The target is a TonB C-terminal domain-containing protein from Sphaerotilaceae.

Target sequence, possibly a single domain: MIPPAPVPAPAPLLGVNGLPLPKTPRTAAELRQQAAERMVAANPTHSYMGKPQDILLAIPVLEVELHADGSIKRINVLRRPGQAPETLQIAIEALHRAAPFGDVSHLPTPWTFIETFLFNDDRKFKPRTLDGG

Starting nanobody, numbered sequentially: QVQLQESGGGLVQAGGSLRLSCAASGNDVPERMDGWYRQAPGKEREFVASIFELNNGGYADSVKGRFTISRDNAKNTVYLQMNSLKPEDTAVYYCAVHKGFLHMANDLVWYWGQGTQVTVSS

Structure prediction before any mutation:
């Protein structure tokens, strides 16, 4: 018989994607930060957090429009990858796996964020928002 | 600093064409992306088109095949050729420059023009 592990705080509520429900962002910067963190968390097999390689495989840029509740309204492709076109599909699927991004009803419209996907040769992305430089 | 000025808007019949221009003045910014956005009355701003090196920008689905973005680097000017215009293309069109979006720094800056009106009558 294995004794139960101590549970000092209530477990967070989980969404349908297995992530904790998103926190309500207070600013556009918090929205971008939480969205980037959720993309990595929701896509462990297609993301990385180390230093990006000097010459990246692909760098698609996506603009994400949101409904008030933080669900995806539309994804605009601002920049297609110059090679490895499957990286665009990977980035789009990563956004859908990470949604929703938190209630944005109190932020100024339009409710959007832009993310740049830094793809390495293994076709894994790091959101530029999480690259401290 | 970058200053942007749109021109080329006006009134046109459905099915017609217009070419918008966006002249940039001030110092060039390396690693920039130029784009066009539009806002119809009572609607949110929406993306229209973007351009970057090697013609790897993008278009909104609603304008693909009808609109073409291009840039003349010698004149520091970006164009939007709009063909087969529809009444739903009626909007104020804004050019935008995104500074440093490929740079590894976290500082992302947009410069916006003042807009030019496009009206497409049926």
């Amino acid at each position: 018989m294995i004794p139960p592990a101590p549970v000092p705080a209530p477990a967070p509520l989980l969404g349908v994607n297995g992530l904790p429900l998103p926190k309500t962002p207070r600013t556009a910067a918090e929205l971008r930060q939480q969205a980037a963190e959720r993309m990595v968390a929701a896509n462990p097999t297609h993301s990385y957090m180390g230093k990006p390689q000097d010459i990246l495989l692909a760098i698609p840029v996506l603009e994400v429009e949101l409904h008030a509740d933080g669900s995806i309204k539309r994804i605009n492709v601002l920049r297609r990858p110059g090679q490895a076109p499957e990286t665009l599909q990977i980035a789009i699927e990563a956004l859908h796996r990470a949604a929703p991004f938190g209630d944005v009803s109190h932020l100024p419209t339009p409710w959007t964020f832009i993310e740049t996907f830094l793809f390495n040769d293994d076709r894994k992305f790091k959101p530029r928002t999480l690259d401290g430089g | 600093q970058v200053q942007l000025q749109e021109s080329g808007g006006g009134l046109v019949q459905a099915g017609g064409s217009l070419r918008l221009s966006c002249a940039a003045s001030g110092n060039d910014v390396p690693e920039r992306m130029d784009g066009w956005y539009r806002q119809a009355p009572g609607k949110e701003r929406e993306f229209v088109a973007s351009i970057f090196e090697l013609n790897n920008g993008g278009y909104a689905d609603s304008v693909k095949g009808r609109f073409t973005i291009s840039r003349d680097n010698a004149k520091n000017t970006v164009y939007l050729q709009m063909n087969s215009l529809k009444p739903e293309d009626t909007a104020v069109y804004y050019c935008a420059v995104h500074k440093g979006f490929l740079h590894m720094a976290n500082d992302l800056v947009w410069y916006w023009g003042q807009g030019t009106q496009v009206t497409v009558s049926s």

All structures and binding outcomes here are computer predictions, not measurements.

What does R32E do in the binder's CDR1?

Prediction: The modelled interface deteriorates sharply, leaving no reliable pose. Binder R32 has no stable contact with the target, so the contacts do not explain the cost of reversing its charge.

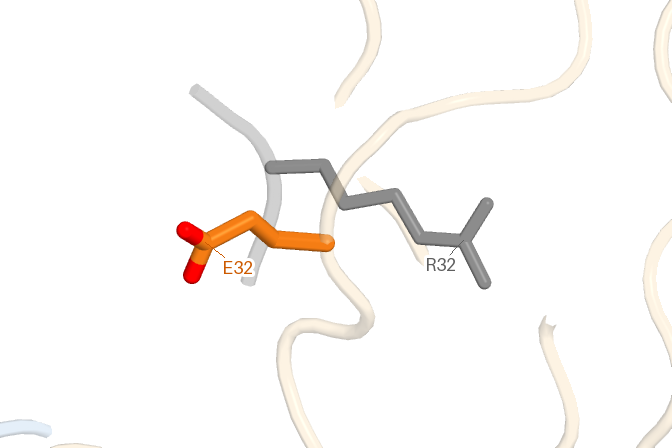
R32E, with no target residue near enough to draw; close-ups show old side chains in gray, new ones in orange and target residues in blue. These views use one predicted model apiece and draw its polar contacts as dashes; the description keeps to bonds found in a majority of the models.

How does G100L+N106G+D107L in CDR3 fare?

Prediction: This design is expected to be a much weaker binder. In the reference, the best design so far, G100 hydrogen-bonds through its backbone to target R128, while N106 and D107 make no lasting contact. The model cannot place the edited binder confidently, and no single edit can be blamed.

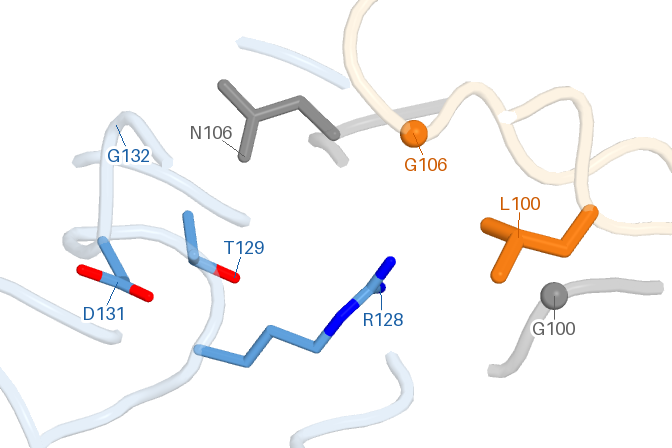
G100L+N106G with target R128, T129, D131 and G132.

What follows from F52S in CDR2?

Prediction: The edit is predicted to impair binding severely, and the pose becomes uncertain. F52 rests against target R79. Serine is probably too small to replace the broad face that a ring offers an arginine.

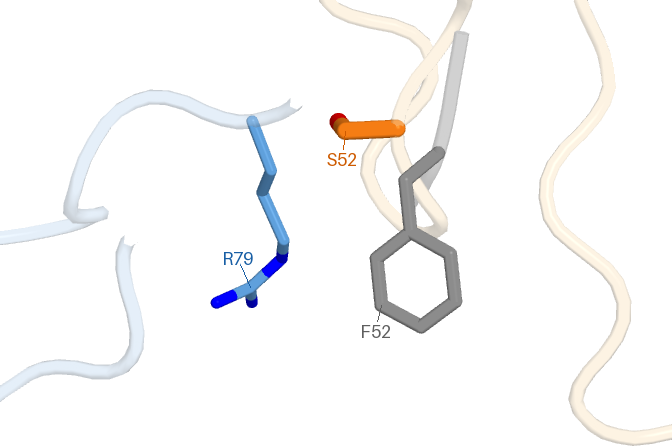
F52S with target R79.

What about G58S+A105P+D107L?

Prediction: The modelled interface deteriorates greatly, with no dependable pose. G58 only grazes target V77 and L78, A105 brushes target R128, and D107 has no regular partner. Replacing glycine or adding proline restricts the backbone, but these light contacts identify no cause.

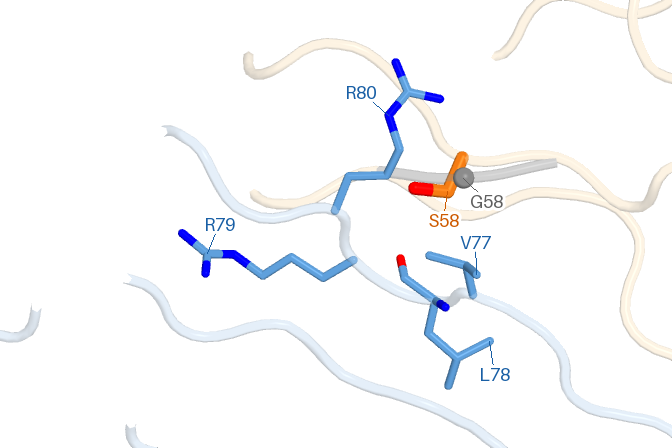
G58S with target V77, L78, R79 and R80.

What does L54D do in CDR2?

Prediction: The modelled interface improves greatly, and this design becomes the reference. L54 has no steady partner, whereas D54 forms a salt bridge with target R79. Binder Y37 now packs against target E63, binder F52 reaches target V61, and binder G57 gains a backbone hydrogen bond with target R80, although binder F101 leaves R79. Pairing the arginine's positive charge plausibly anchors CDR2 and helps its neighbours settle.

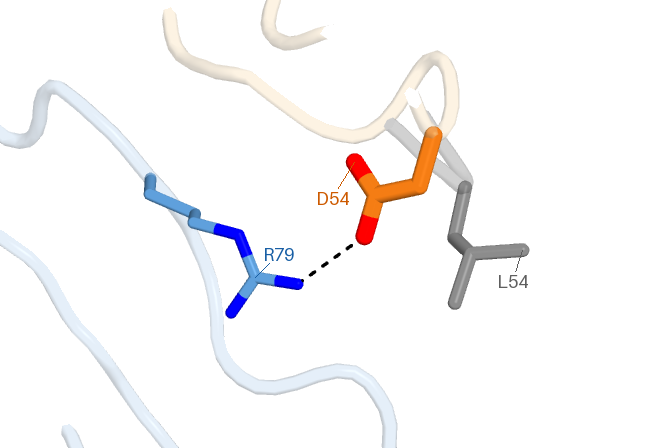
L54D with target R79.

How does M33I in CDR1 fare?

Prediction: A much weaker binder is expected, without a trustworthy pose. M33 lies against target L78. Isoleucine is also hydrophobic, but it is shorter and branches near the backbone, so it may not fit where flexible methionine does.

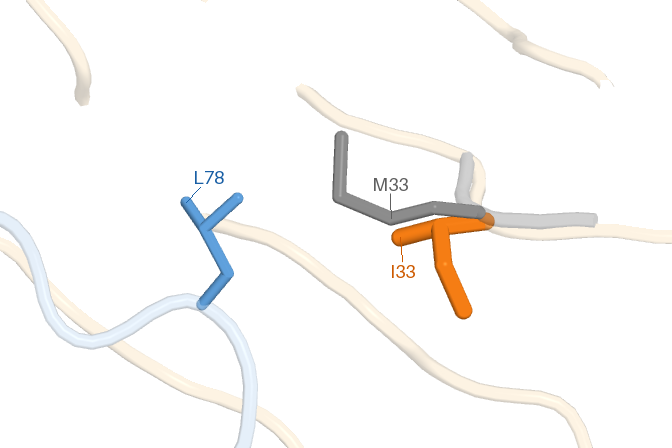
M33I with target L78.

What follows from G100L+M104I+A105P in CDR3?

Prediction: The combination is predicted to improve binding and is carried forward as the reference. G100 has no stable contact at this stage, while L100 lightly touches target V61, I114 and R128. I104 gives up methionine's faint contact with target R32, position 105 remains without a partner, and binder L108 stops packing on target R32. These contacts hardly explain the gain; a better-shaped or stiffer loop might, though no edit is isolated.

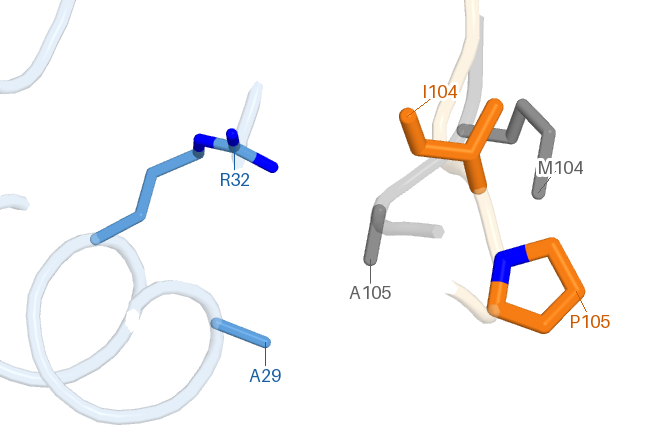
M104I+A105P with target A29 and R32.

What about F52E+G58F+D107M?

Prediction: The modelled interface deteriorates badly, and no pose is convincing. In the reference, F52 packs against target V61, L78 and R79, and G58 shares a backbone hydrogen bond with L78. D107 rests on target A28 and hydrogen-bonds through its backbone to target R32. Charge beside hydrophobic residues, or bulk beside paired backbones, could be responsible.

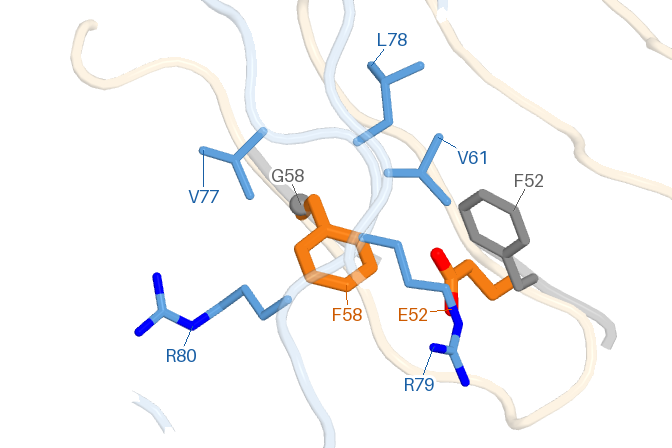
F52E+G58F with target V61, V77, L78, R79 and R80.

How does F52S+G58S+N106G fare?

Prediction: It is expected to bind far more weakly and cannot be placed reliably. The edits remove the ring covering target V61, L78 and R79 and alter the glycine paired with L78; N106 has no lasting contact. Given its earlier result alone, F52S may be enough to explain this.

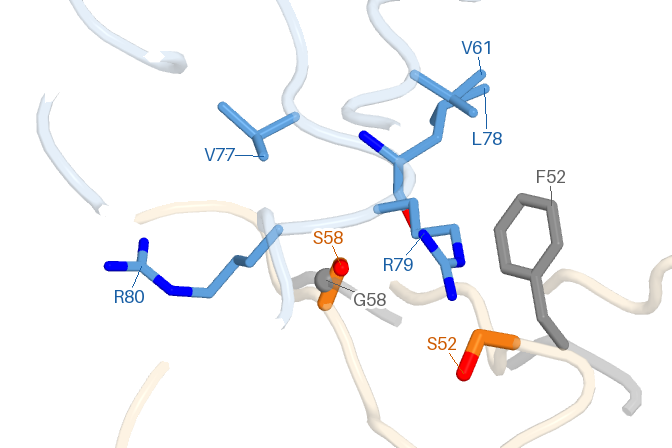
F52S+G58S with target V61, V77, L78, R79 and R80.

What does F52V+D54E+N56Y do?

Prediction: These edits are predicted to impair binding heavily, leaving the pose unresolved. All replace residues touching target R79, and N56 also hydrogen-bonds to the backbone of target R80. Valine shrinks the packing surface, glutamate extends the charge's reach and tyrosine adds bulk, so any could upset the fit.

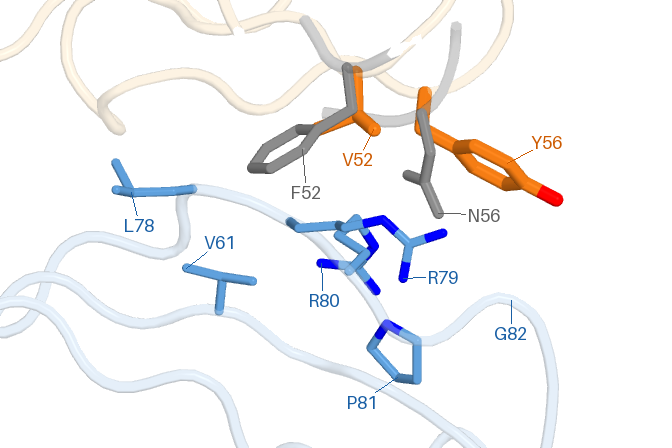
F52V+N56Y with target V61, L78, R79, R80, P81 and G82.

What follows from S50N+G57P+D107N?

Prediction: The modelled interface deteriorates steeply, with no credible pose. S50 hydrogen-bonds to the backbone of target L78, G57 pairs with that of R80, and D107 meets target A28 and R32. A longer side chain at 50 or a rigid proline at 57 could disturb the backbone bonds, but the effects cannot be separated.

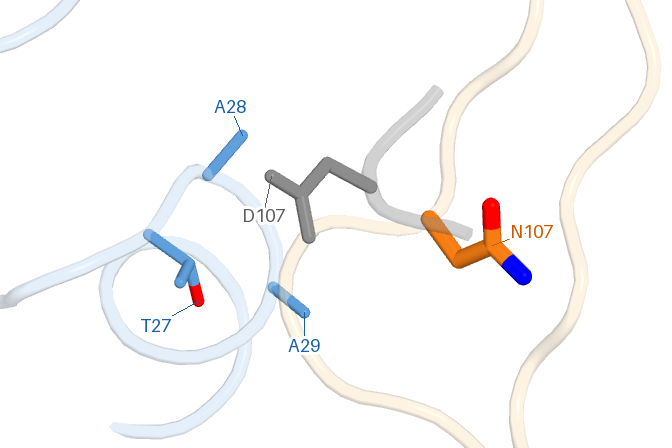
D107N with target T27, A28 and A29.

What about W110R in CDR3?

Prediction: This design is expected to be a weaker binder. W110 packs against target I114, whereas R110 forms a salt bridge with target E63, and binder L108 takes up contact with I114. The new charge pair apparently does not repay the loss of tryptophan's large hydrophobic surface.

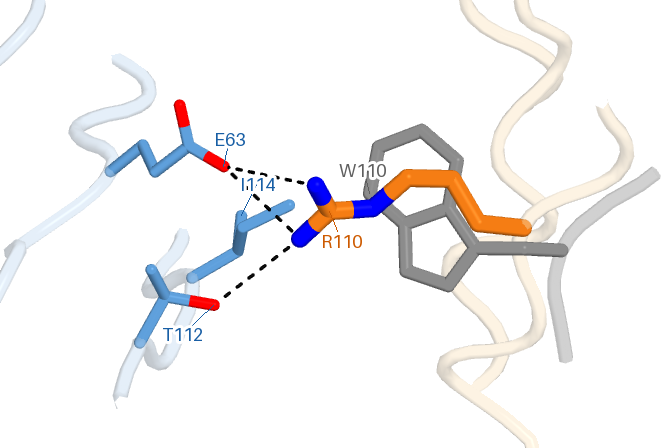
W110R with target E63, T112 and I114.

How does G57T+F101D+D107E fare?

Prediction: The modelled interface is about as good as before, and the reference stays. T57 loses glycine's backbone bond with target R80 and only skims L78 and R80. F101 brushes target T116 and R128, while D101 brushes just R128. E107 loses the contacts with target A28 and R32. The lost contacts seem dispensable, unless the edits offset one another.

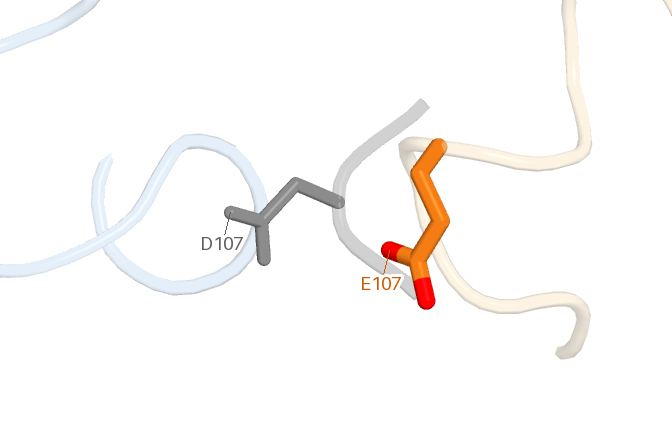
D107E, with no target residue near enough to draw.

What does F52Y+Y59W+F101I do?

Prediction: Binding is predicted to be greatly impaired, and the pose shifts. Y52 keeps target R79 but loses V61 and L78. Binder W59 packs on target R80, where tyrosine only grazed V77, and I101 has no steady partner. Binder L102 gains target I59, but binder N56 loses its bond to target R80 and binder H98 leaves target I114. The new packing seems a poor trade for the old.

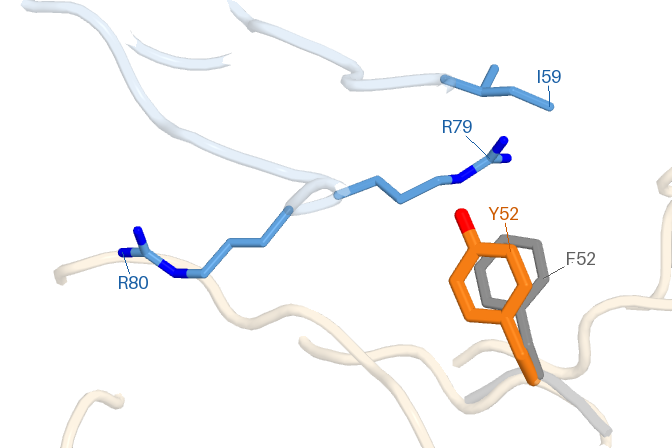
F52Y with target I59, R79 and R80.

What follows from F52L+L100P+H103S?

Prediction: A far weaker binder is expected, with no reliable placement. Leucine lacks the flat ring that F52 lays against target V61, L78 and R79. L100 touches the target only lightly, as does H103 at target R128 and D131. Lost packing is a plausible cause, though proline could also reshape CDR3.

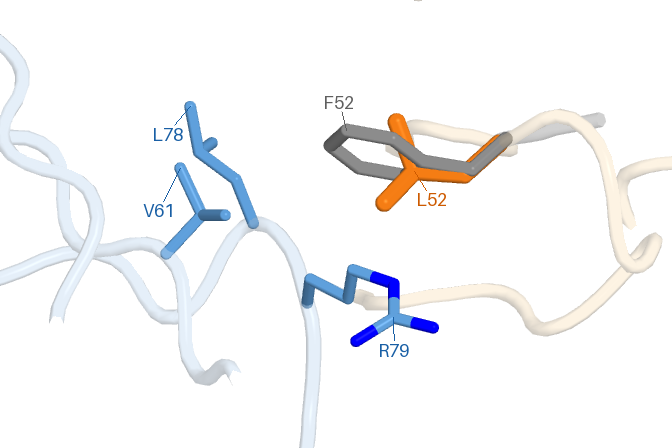
F52L with target V61, L78 and R79.

What about F52G+Y59E+D107N?

Prediction: The modelled interface deteriorates, and the binder shifts position. G52 and N107 keep none of their predecessors' contacts, and binder N56 loses its bond to target R80. Binder E59, replacing a tyrosine that grazed target V77, forms a salt bridge with R80, which may soften the loss of the ring.

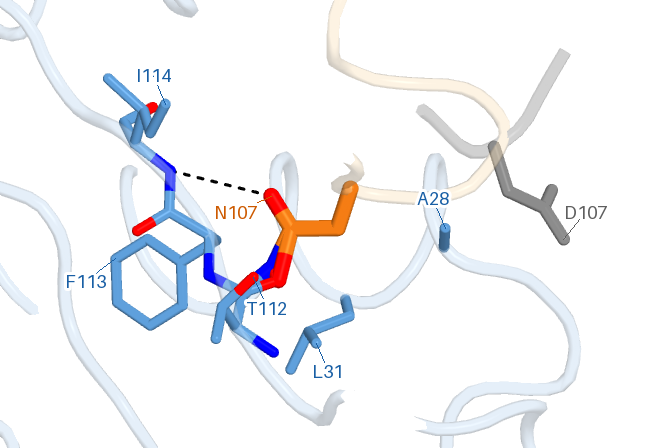
D107N with target A28, L31, T112, F113 and I114.

How does F52S alone fare in the current reference?

Prediction: It is again predicted to impair binding severely, leaving no confident pose. Even with D54 available to pair with target R79, the ring's packing on V61, L78 and R79 appears necessary.

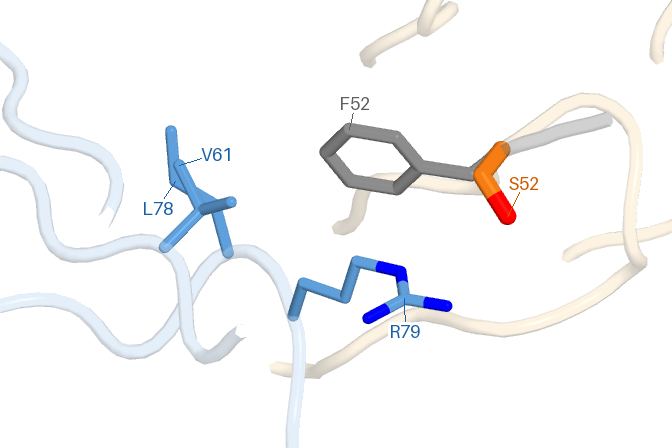
F52S with target V61, L78 and R79.

What does S50R do in CDR2?

Prediction: The modelled interface deteriorates drastically, and the pose is uncertain. S50 hydrogen-bonds to the backbone of target L78. Arginine probably crowds this spot and brings positive charge close to target R79.

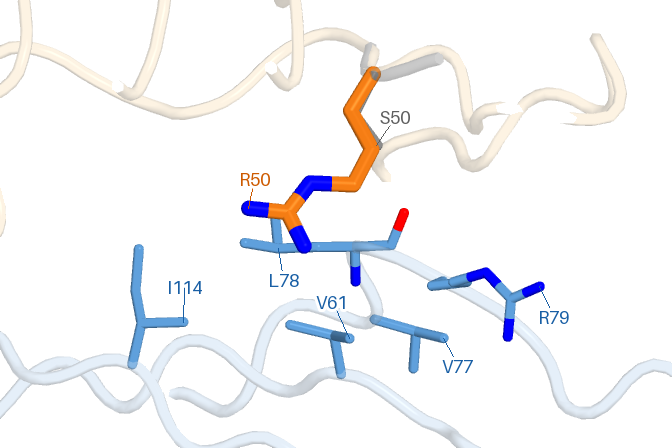
S50R with target V61, V77, L78, R79 and I114.

The best design overall carries L54D+G100L+M104I+A105P. Its modelled interface is confident, and it is expected to be a much stronger binder than the start.

Final sequence: QVQLQESGGGLVQAGGSLRLSCAASGNDVPERMDGWYRQAPGKEREFVASIFEDNNGGYADSVKGRFTISRDNAKNTVYLQMNSLKPEDTAVYYCAVHKLFLHIPNDLVWYWGQGTQVTVSS

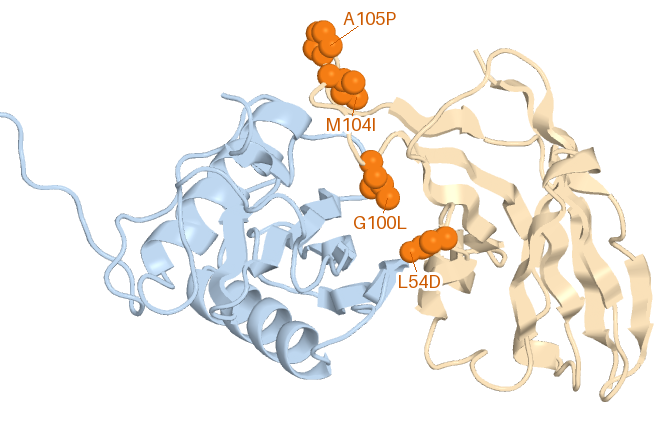
The final complex, with the target in pale blue, the binder in pale orange and the changed side chains as orange spheres.

The predictions favor a binder built around target L78, R79 and R80. They favor aspartate at binder position 54 to pair with R79, phenylalanine at 52 to cover V61, L78 and R79, methionine at 33 against L78, and a small serine at 50 to bond with L78's backbone. N56 and G58 add further bonds to the target backbone, though neither is tested alone. Untested framework residues complete the surface: Y37 meets target E63, E44 pairs with K73, and F47 packs on N76 and L78.

In CDR3, the predictions favor tryptophan at 110 against target I114, with L100, I104 and P105 supported only as a set. Binder positions 57, 101 and 107 tolerate at least one joint substitution. The edits to avoid are those that remove the ring at 52, enlarge 50, put a branched isoleucine at 33, reverse the charge of binder R32, or trade the hydrophobic packing at 110 for a salt bridge.